A tryptophan sits among leucine, proline, phenylalanine and cysteine side chains on our target, a dehydrogenase from Comamonas. That greasy patch is one part of the site, and loops rich in aspartate make up another.

Here is the target: MAEPIKHSGSDIEFQADPSLLLAPFDIYDREESLGQELAAYDPNEPQQLLQLLDRYFFPCCEQASWSTAHKVMLTQSLQAALQSLQYDFAAPLEDNHDDCFYLPATWQIQAPRQFFLNAYSILLKRWAAEFAAAGFSPMPAENLRHLA

And here is our starting minibinder, 94 residues long: SLQELLKEIEKLVKKYNKKLDKIEDEDSEEYKKLMEEFEKELEKILKKHNAPEQSPFYDKPYLEHIFEKVGVSEDQGKRFLRVIKKKIKQLKDQ

Co-folded model of the target and the binder:
């Protein structure tokens, strides 16, 4: 059992789930600024999703001083969700008024599981060297394609 | 630092939660005025610590941890969350 990891610079336990990928895309109260920027992207297209993660997600990981352990936890959470027949991939994408969370209205994610599988693949490529150095061998994205 | 920011937010939430717990009518002008005062003090704390740059993943886990530690009710926690998240988002658009 892995030891609890903390948010960098705090004593708060870090807990990862697939929705963490979406935090940078939350346009609550930024509809006219961030919302307009994000509306230019189609998240269903893998190359545009790569651009979205490169511009908005990976910089947040660096700004939050994520260690390799943080990245491993998120990757494992995504892998576990992708292996699960019970996980509802549409739920993290829904607007959540109680949490003040909203994705761009123009984002029509056609296949929620495929969206997260595409993101998982991008994370594996982006963090490949770091994962190898840490001895972490995540399941290849190809092996997760037919489990849905 | 993120730790210093979270400690100051915790202190502020504790201070105002005590005051708000004494007010039975959450729709009263007294309650609304206290929440406005919370927001003004919160803005000073967020600016002091450059909050948008401290944690780009400002979301539910950090704030729920604080609310649980202070003993904030679920409904009051949602009200604090809305104000805190809105103010951080406004600062990102500066």

Every structure and every verdict on binding comes from a prediction, with nothing measured.

At the start, the binder's Phe57 rests in the patch around that tryptophan, Trp66. Binder helix 3 meets the target's His7 and Ile12, while helix 4 offers lysines to the aspartates. We compare each candidate with the baseline, the best design so far.

We begin with Pro52→His. Think of it as a neutral change for predicted binding. This loop proline only grazes the target's Gln63, and histidine finds no lasting partner. The binder's Ser55 and Pro56 pick up some packing nearby, but the baseline stays.

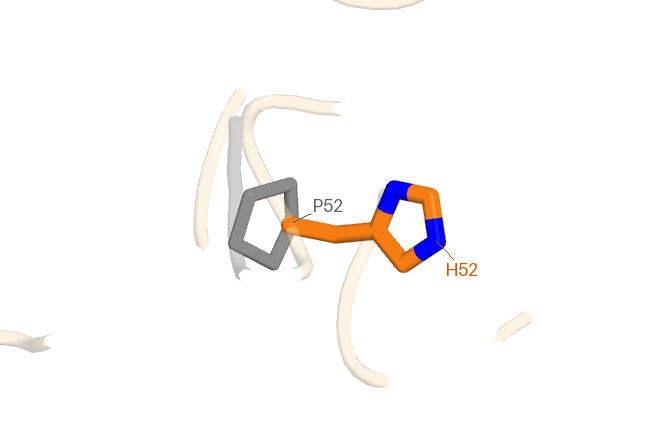
Pro52→His, with the old side chain gray and the new one orange; target residues, blue in these close-ups, are too distant to appear here. Each close-up shows one of several predicted models, with close polar atoms joined by dashes; the text follows the consensus of the predictions, so the two can differ.

Next is Tyr58→Met, and the computed verdict is stabilizing for binding. Neither side chain keeps steady contact with the target, so the contacts don't explain the gain. An effect on the loop that carries the binder's Phe57 is possible. Met58 joins the baseline.

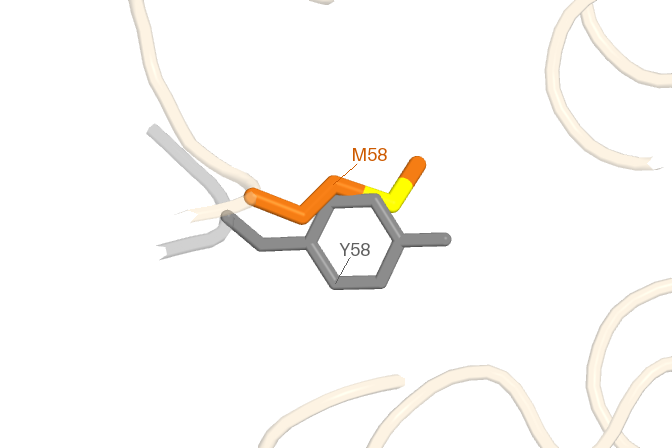
Tyr58→Met, with no target residue near enough to draw.

In the Phe57→Ile variant, predicted recognition of the target is poorer. The binder's ring reaches the target's Ala23, Pro24, Cys60, Cys61, Ala64, Trp66 and its own Phe57. Isoleucine keeps only Phe57, Cys60 and Trp66, and neighboring loop contacts shift. A smaller, branched side chain apparently cannot cover this broad patch, so we keep phenylalanine.

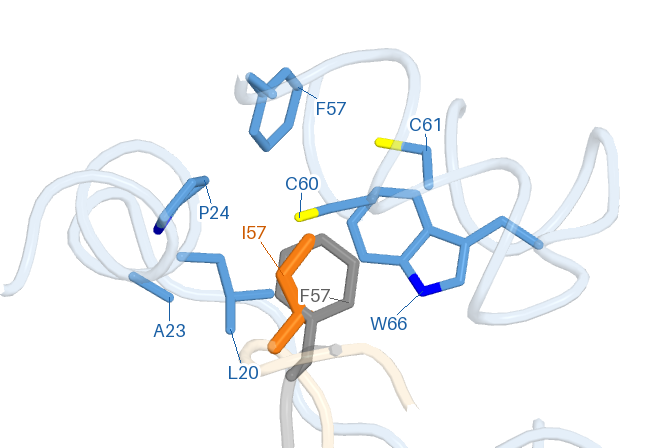
Phe57→Ile beside the target's Leu20, Ala23, Pro24, Phe57, Cys60, Cys61 and Trp66.

Now to helix 4. Think of Lys86→His as a downgrade to predicted binding. Lysine lies against the target's Asp29, and histidine keeps that contact and adds a hydrogen bond. The contacts don't account for the loss, and they remind us that an extra hydrogen bond guarantees nothing. Lysine stays.

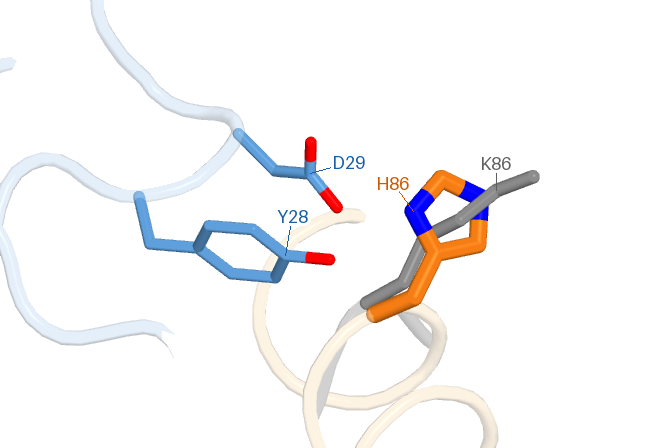
Lys86→His with the target's Tyr28 and Asp29.

For Asp93→Glu, the computed verdict is strongly destabilizing for binding. Near the end of helix 4, aspartate forms a salt bridge with the target's Arg30 and a hydrogen bond with Ser33. Glutamate makes both too, although the binder's Phe57 loses touch with the target's Pro24. Perhaps the extra carbon strains the fit, but the contacts hardly explain so large a drop. We keep aspartate.

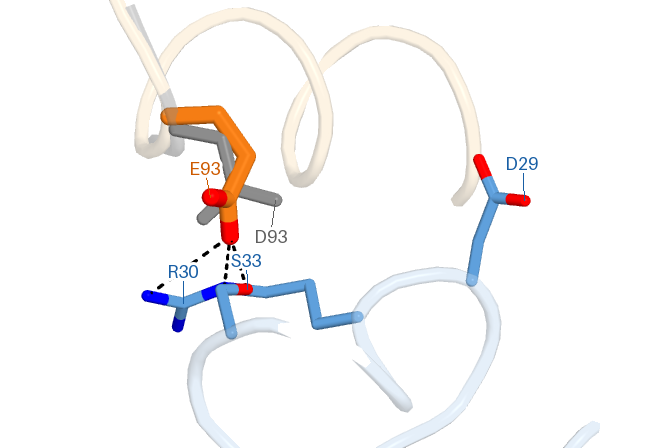
Asp93→Glu with the target's Asp29, Arg30 and Ser33.

In the Asp93→Tyr variant, modelled recognition is poorer. Tyrosine still leans on the target's Arg30, but the salt bridge and the bond to Ser33 are gone. A neutral ring seems a poor substitute for a short acid here, and the baseline holds.

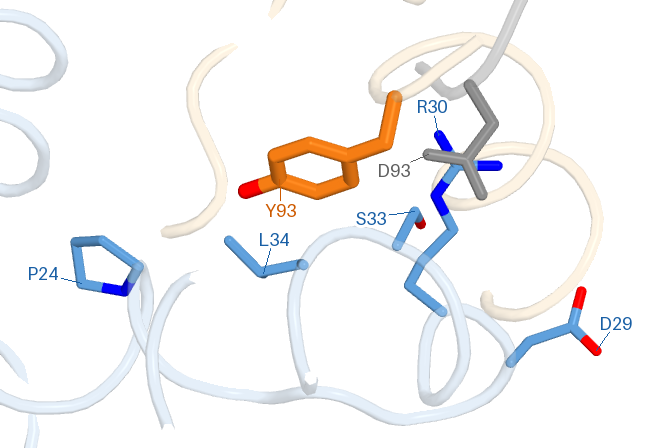
Asp93→Tyr among the target's Pro24, Asp29, Arg30, Ser33 and Leu34.

Now a pair, Gln3→Ser + Glu53→Ala. Think of it as a predicted downgrade to binding. In helix 1, serine still touches the target's Ser10 but loses the backbone hydrogen bond to Gly9. Loop position 53 only brushes the target's Gln63, before and after. Elsewhere, the binder's Pro56 and Phe57 lose some packing, while Leu2 and Lys89 gain contacts. This candidate can't tell us which change is responsible, and neither is kept.

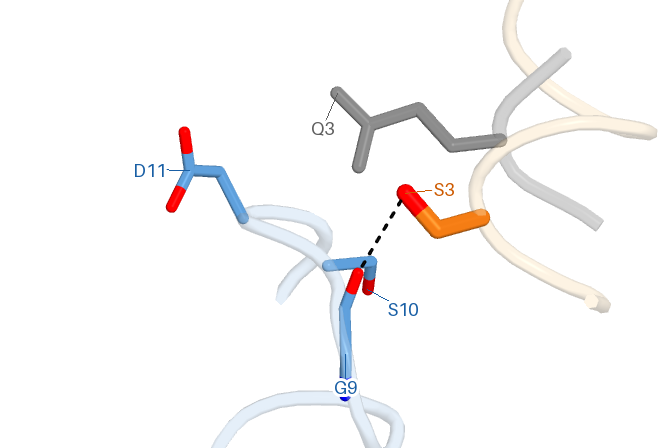
Gln3→Ser with the target's Gly9, Ser10 and Asp11.

On to helix 3 and Tyr62→Ile, where the predicted verdict is stabilizing for binding. Tyrosine sits against the target's His7 and Ile12 and hydrogen-bonds to the histidine. Isoleucine touches both without that bond, and the binder's Phe57 slips away from the target's Pro24. We might infer that a compact hydrophobic fit matters more here than the hydroxyl does. Ile62 goes forward.

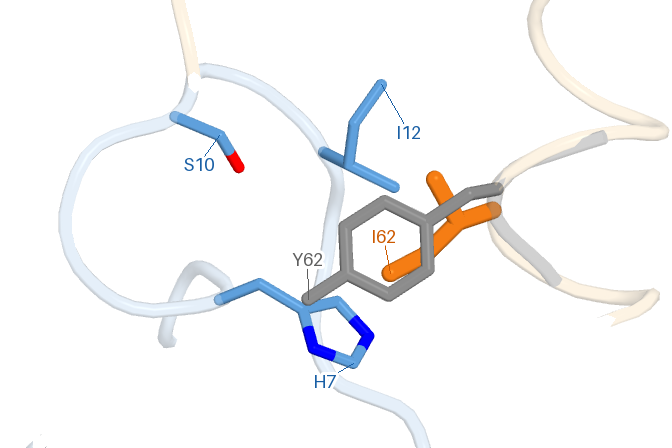
Tyr62→Ile beside the target's His7, Ser10 and Ile12.

In the Pro52→Ala + Ser55→Leu variant, predicted recognition is far better. Alanine, like proline, only skims the target's Gln63, and neither residue at 55 holds a steady contact. The differences lie elsewhere. The binder's Phe57 gains the target's Leu20 and Pro24, and its Asp59 meets the target's His7, while its Gln3 and Lys85 shed some packing. The loop may be settling into a shape that seats the ring better. We can't divide the credit, and both changes enter the baseline.

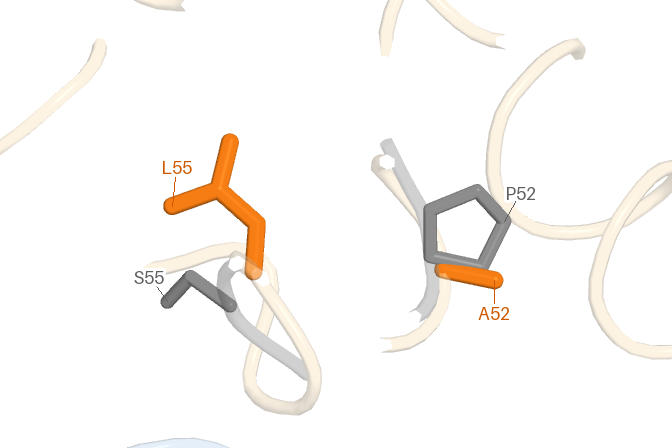
Pro52→Ala + Ser55→Leu, with no target residue close enough to show.

Now take Gln3→Ser alone, and think of it as neutral for computed binding. Both residues make the backbone hydrogen bond to the target's Gly9, which needs no particular side chain. That casts suspicion on Glu53→Ala in the earlier pair, although the baseline has changed since then. Gln3 remains.

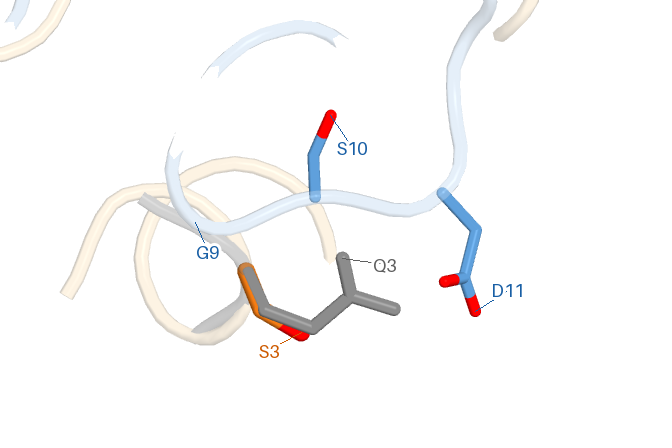
Gln3→Ser alongside the target's Gly9, Ser10 and Asp11.

The next change is Asp93→Met, and the modelled verdict is destabilizing for binding. Methionine spreads over the target's Arg30, Ser33 and Leu34, but gives up the salt bridge and the hydrogen bond. Along the same helix, Arg82 loses its salt bridge to the target's Asp29, and Lys85 its bond to the target's Cys100. Added packing apparently doesn't repay those polar losses. Aspartate stays.

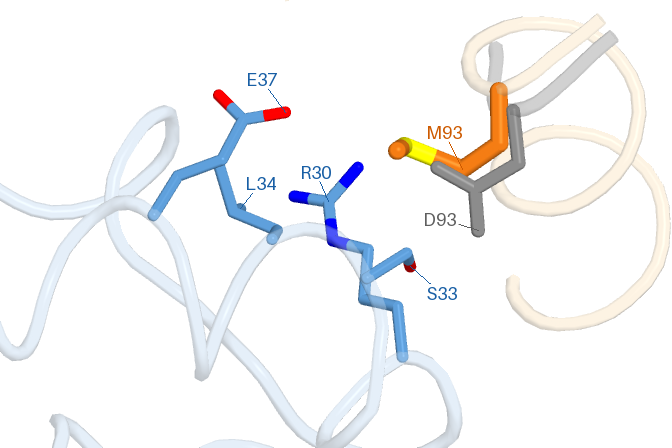
Asp93→Met with the target's Arg30, Ser33, Leu34 and Glu37.

In the Lys85→Met variant, recognition is expected to be poorer. This helix 4 lysine pairs with the target's Asp26 and donates hydrogen bonds to the backbone of Asp99 and Cys100. Methionine has a similar shape but no charged tip, and is left with a faint touch on Asp99. Losing that network is the likely cost, despite some new packing elsewhere. We retain lysine.

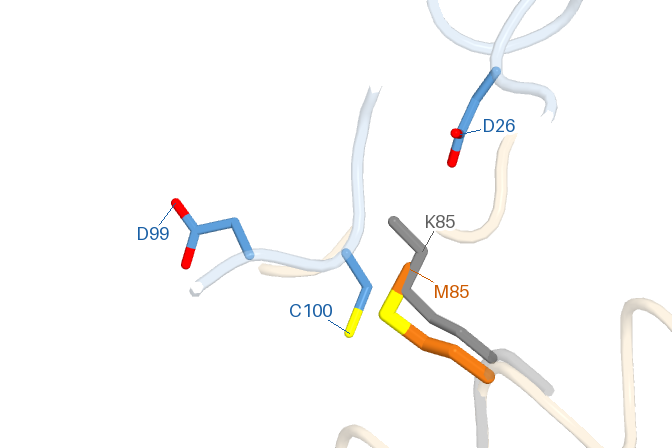
Lys85→Met facing the target's Asp26, Asp99 and Cys100.

One residue along, the change is Lys86→Arg, and the predicted verdict is neutral for binding. In this baseline, lysine scarcely reaches the target's Asp29. Arginine keeps the charge and makes firmer contact, but forms no salt bridge. It isn't adopted.

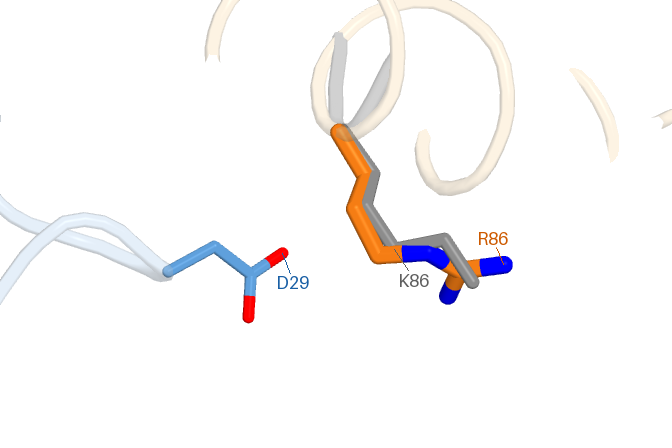
Lys86→Arg next to the target's Asp29.

In the Lys86→Gln variant, computed recognition is intact. Glutamine makes the same glancing contact with the target's Asp29, and the binder's Arg82 gains a hydrogen bond to the target's Tyr28. Positive charge therefore looks dispensable at 86, at least in this baseline, which we leave unchanged.

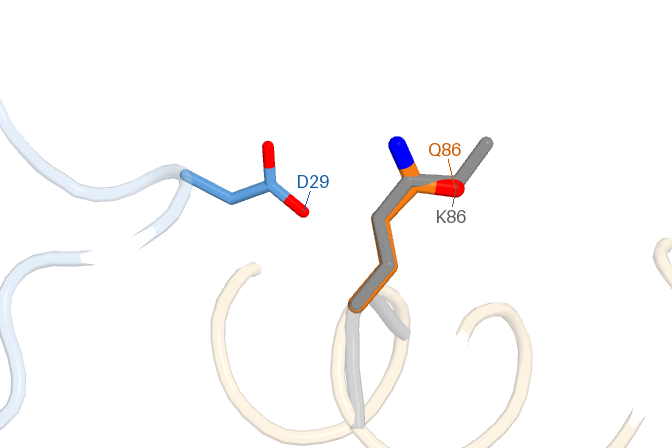
Lys86→Gln next to the target's Asp29.

Back in the loop, think of Asp59→Pro as a downgrade to modelled binding. Aspartate rests against the target's His7, and proline loses that contact, though helix 1 gains a little packing. Proline also restricts the backbone just before helix 3, so either effect could contribute. Asp59 stays.

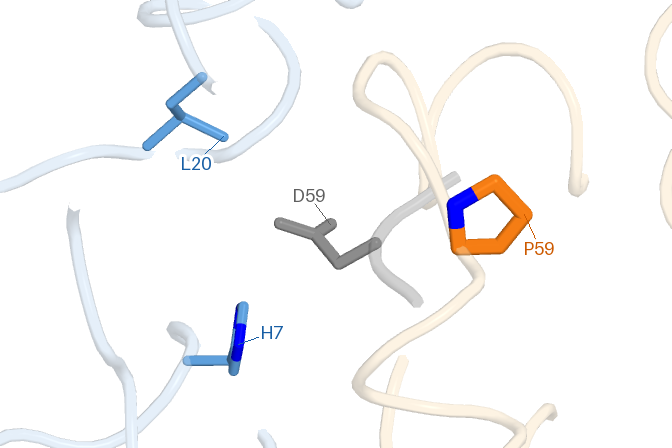
Asp59→Pro with the target's His7 and Leu20.

Our best design, then, carries Pro52→Ala + Ser55→Leu + Tyr58→Met + Tyr62→Ile. It is predicted to bind far better than the starting design, and its interface is modelled with confidence.

Here is its sequence: SLQELLKEIEKLVKKYNKKLDKIEDEDSEEYKKLMEEFEKELEKILKKHNAAEQLPFMDKPILEHIFEKVGVSEDQGKRFLRVIKKKIKQLKDQ

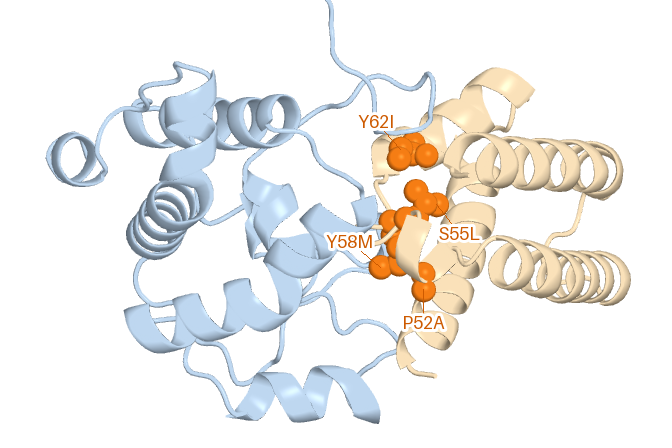
The whole final complex, with the target pale blue, the binder pale orange and the side chains that differ from the start as orange spheres.

So what does this target want from a binder? The predictions favor a broad aromatic ring at binder position 57, covering the patch around the target's Trp66, with Pro56 packed alongside. They favor Met58, and Ala52 together with Leu55, in the surrounding loop, even though these hardly meet the target. At 62, they prefer compact, hydrophobic isoleucine to tyrosine against the target's His7 and Ile12.

On helix 4, they favor lysine at 85 for the target's Asp26 and nearby backbone, and a short acid, aspartate, at 93 for the target's Arg30 and Ser33. The binder's Lys60, Lys78, Arg82 and Lys89 also pair with target aspartates, though no candidate tests them. There is some freedom at binder position 3, which accepts serine, and at 86, which accepts arginine or glutamine. The predictions argue against trading the ring at 57 for isoleucine, putting proline at 59 or histidine at 86, stripping the charge from 85, and replacing Asp93 with something larger, even a side chain as similar as glutamate.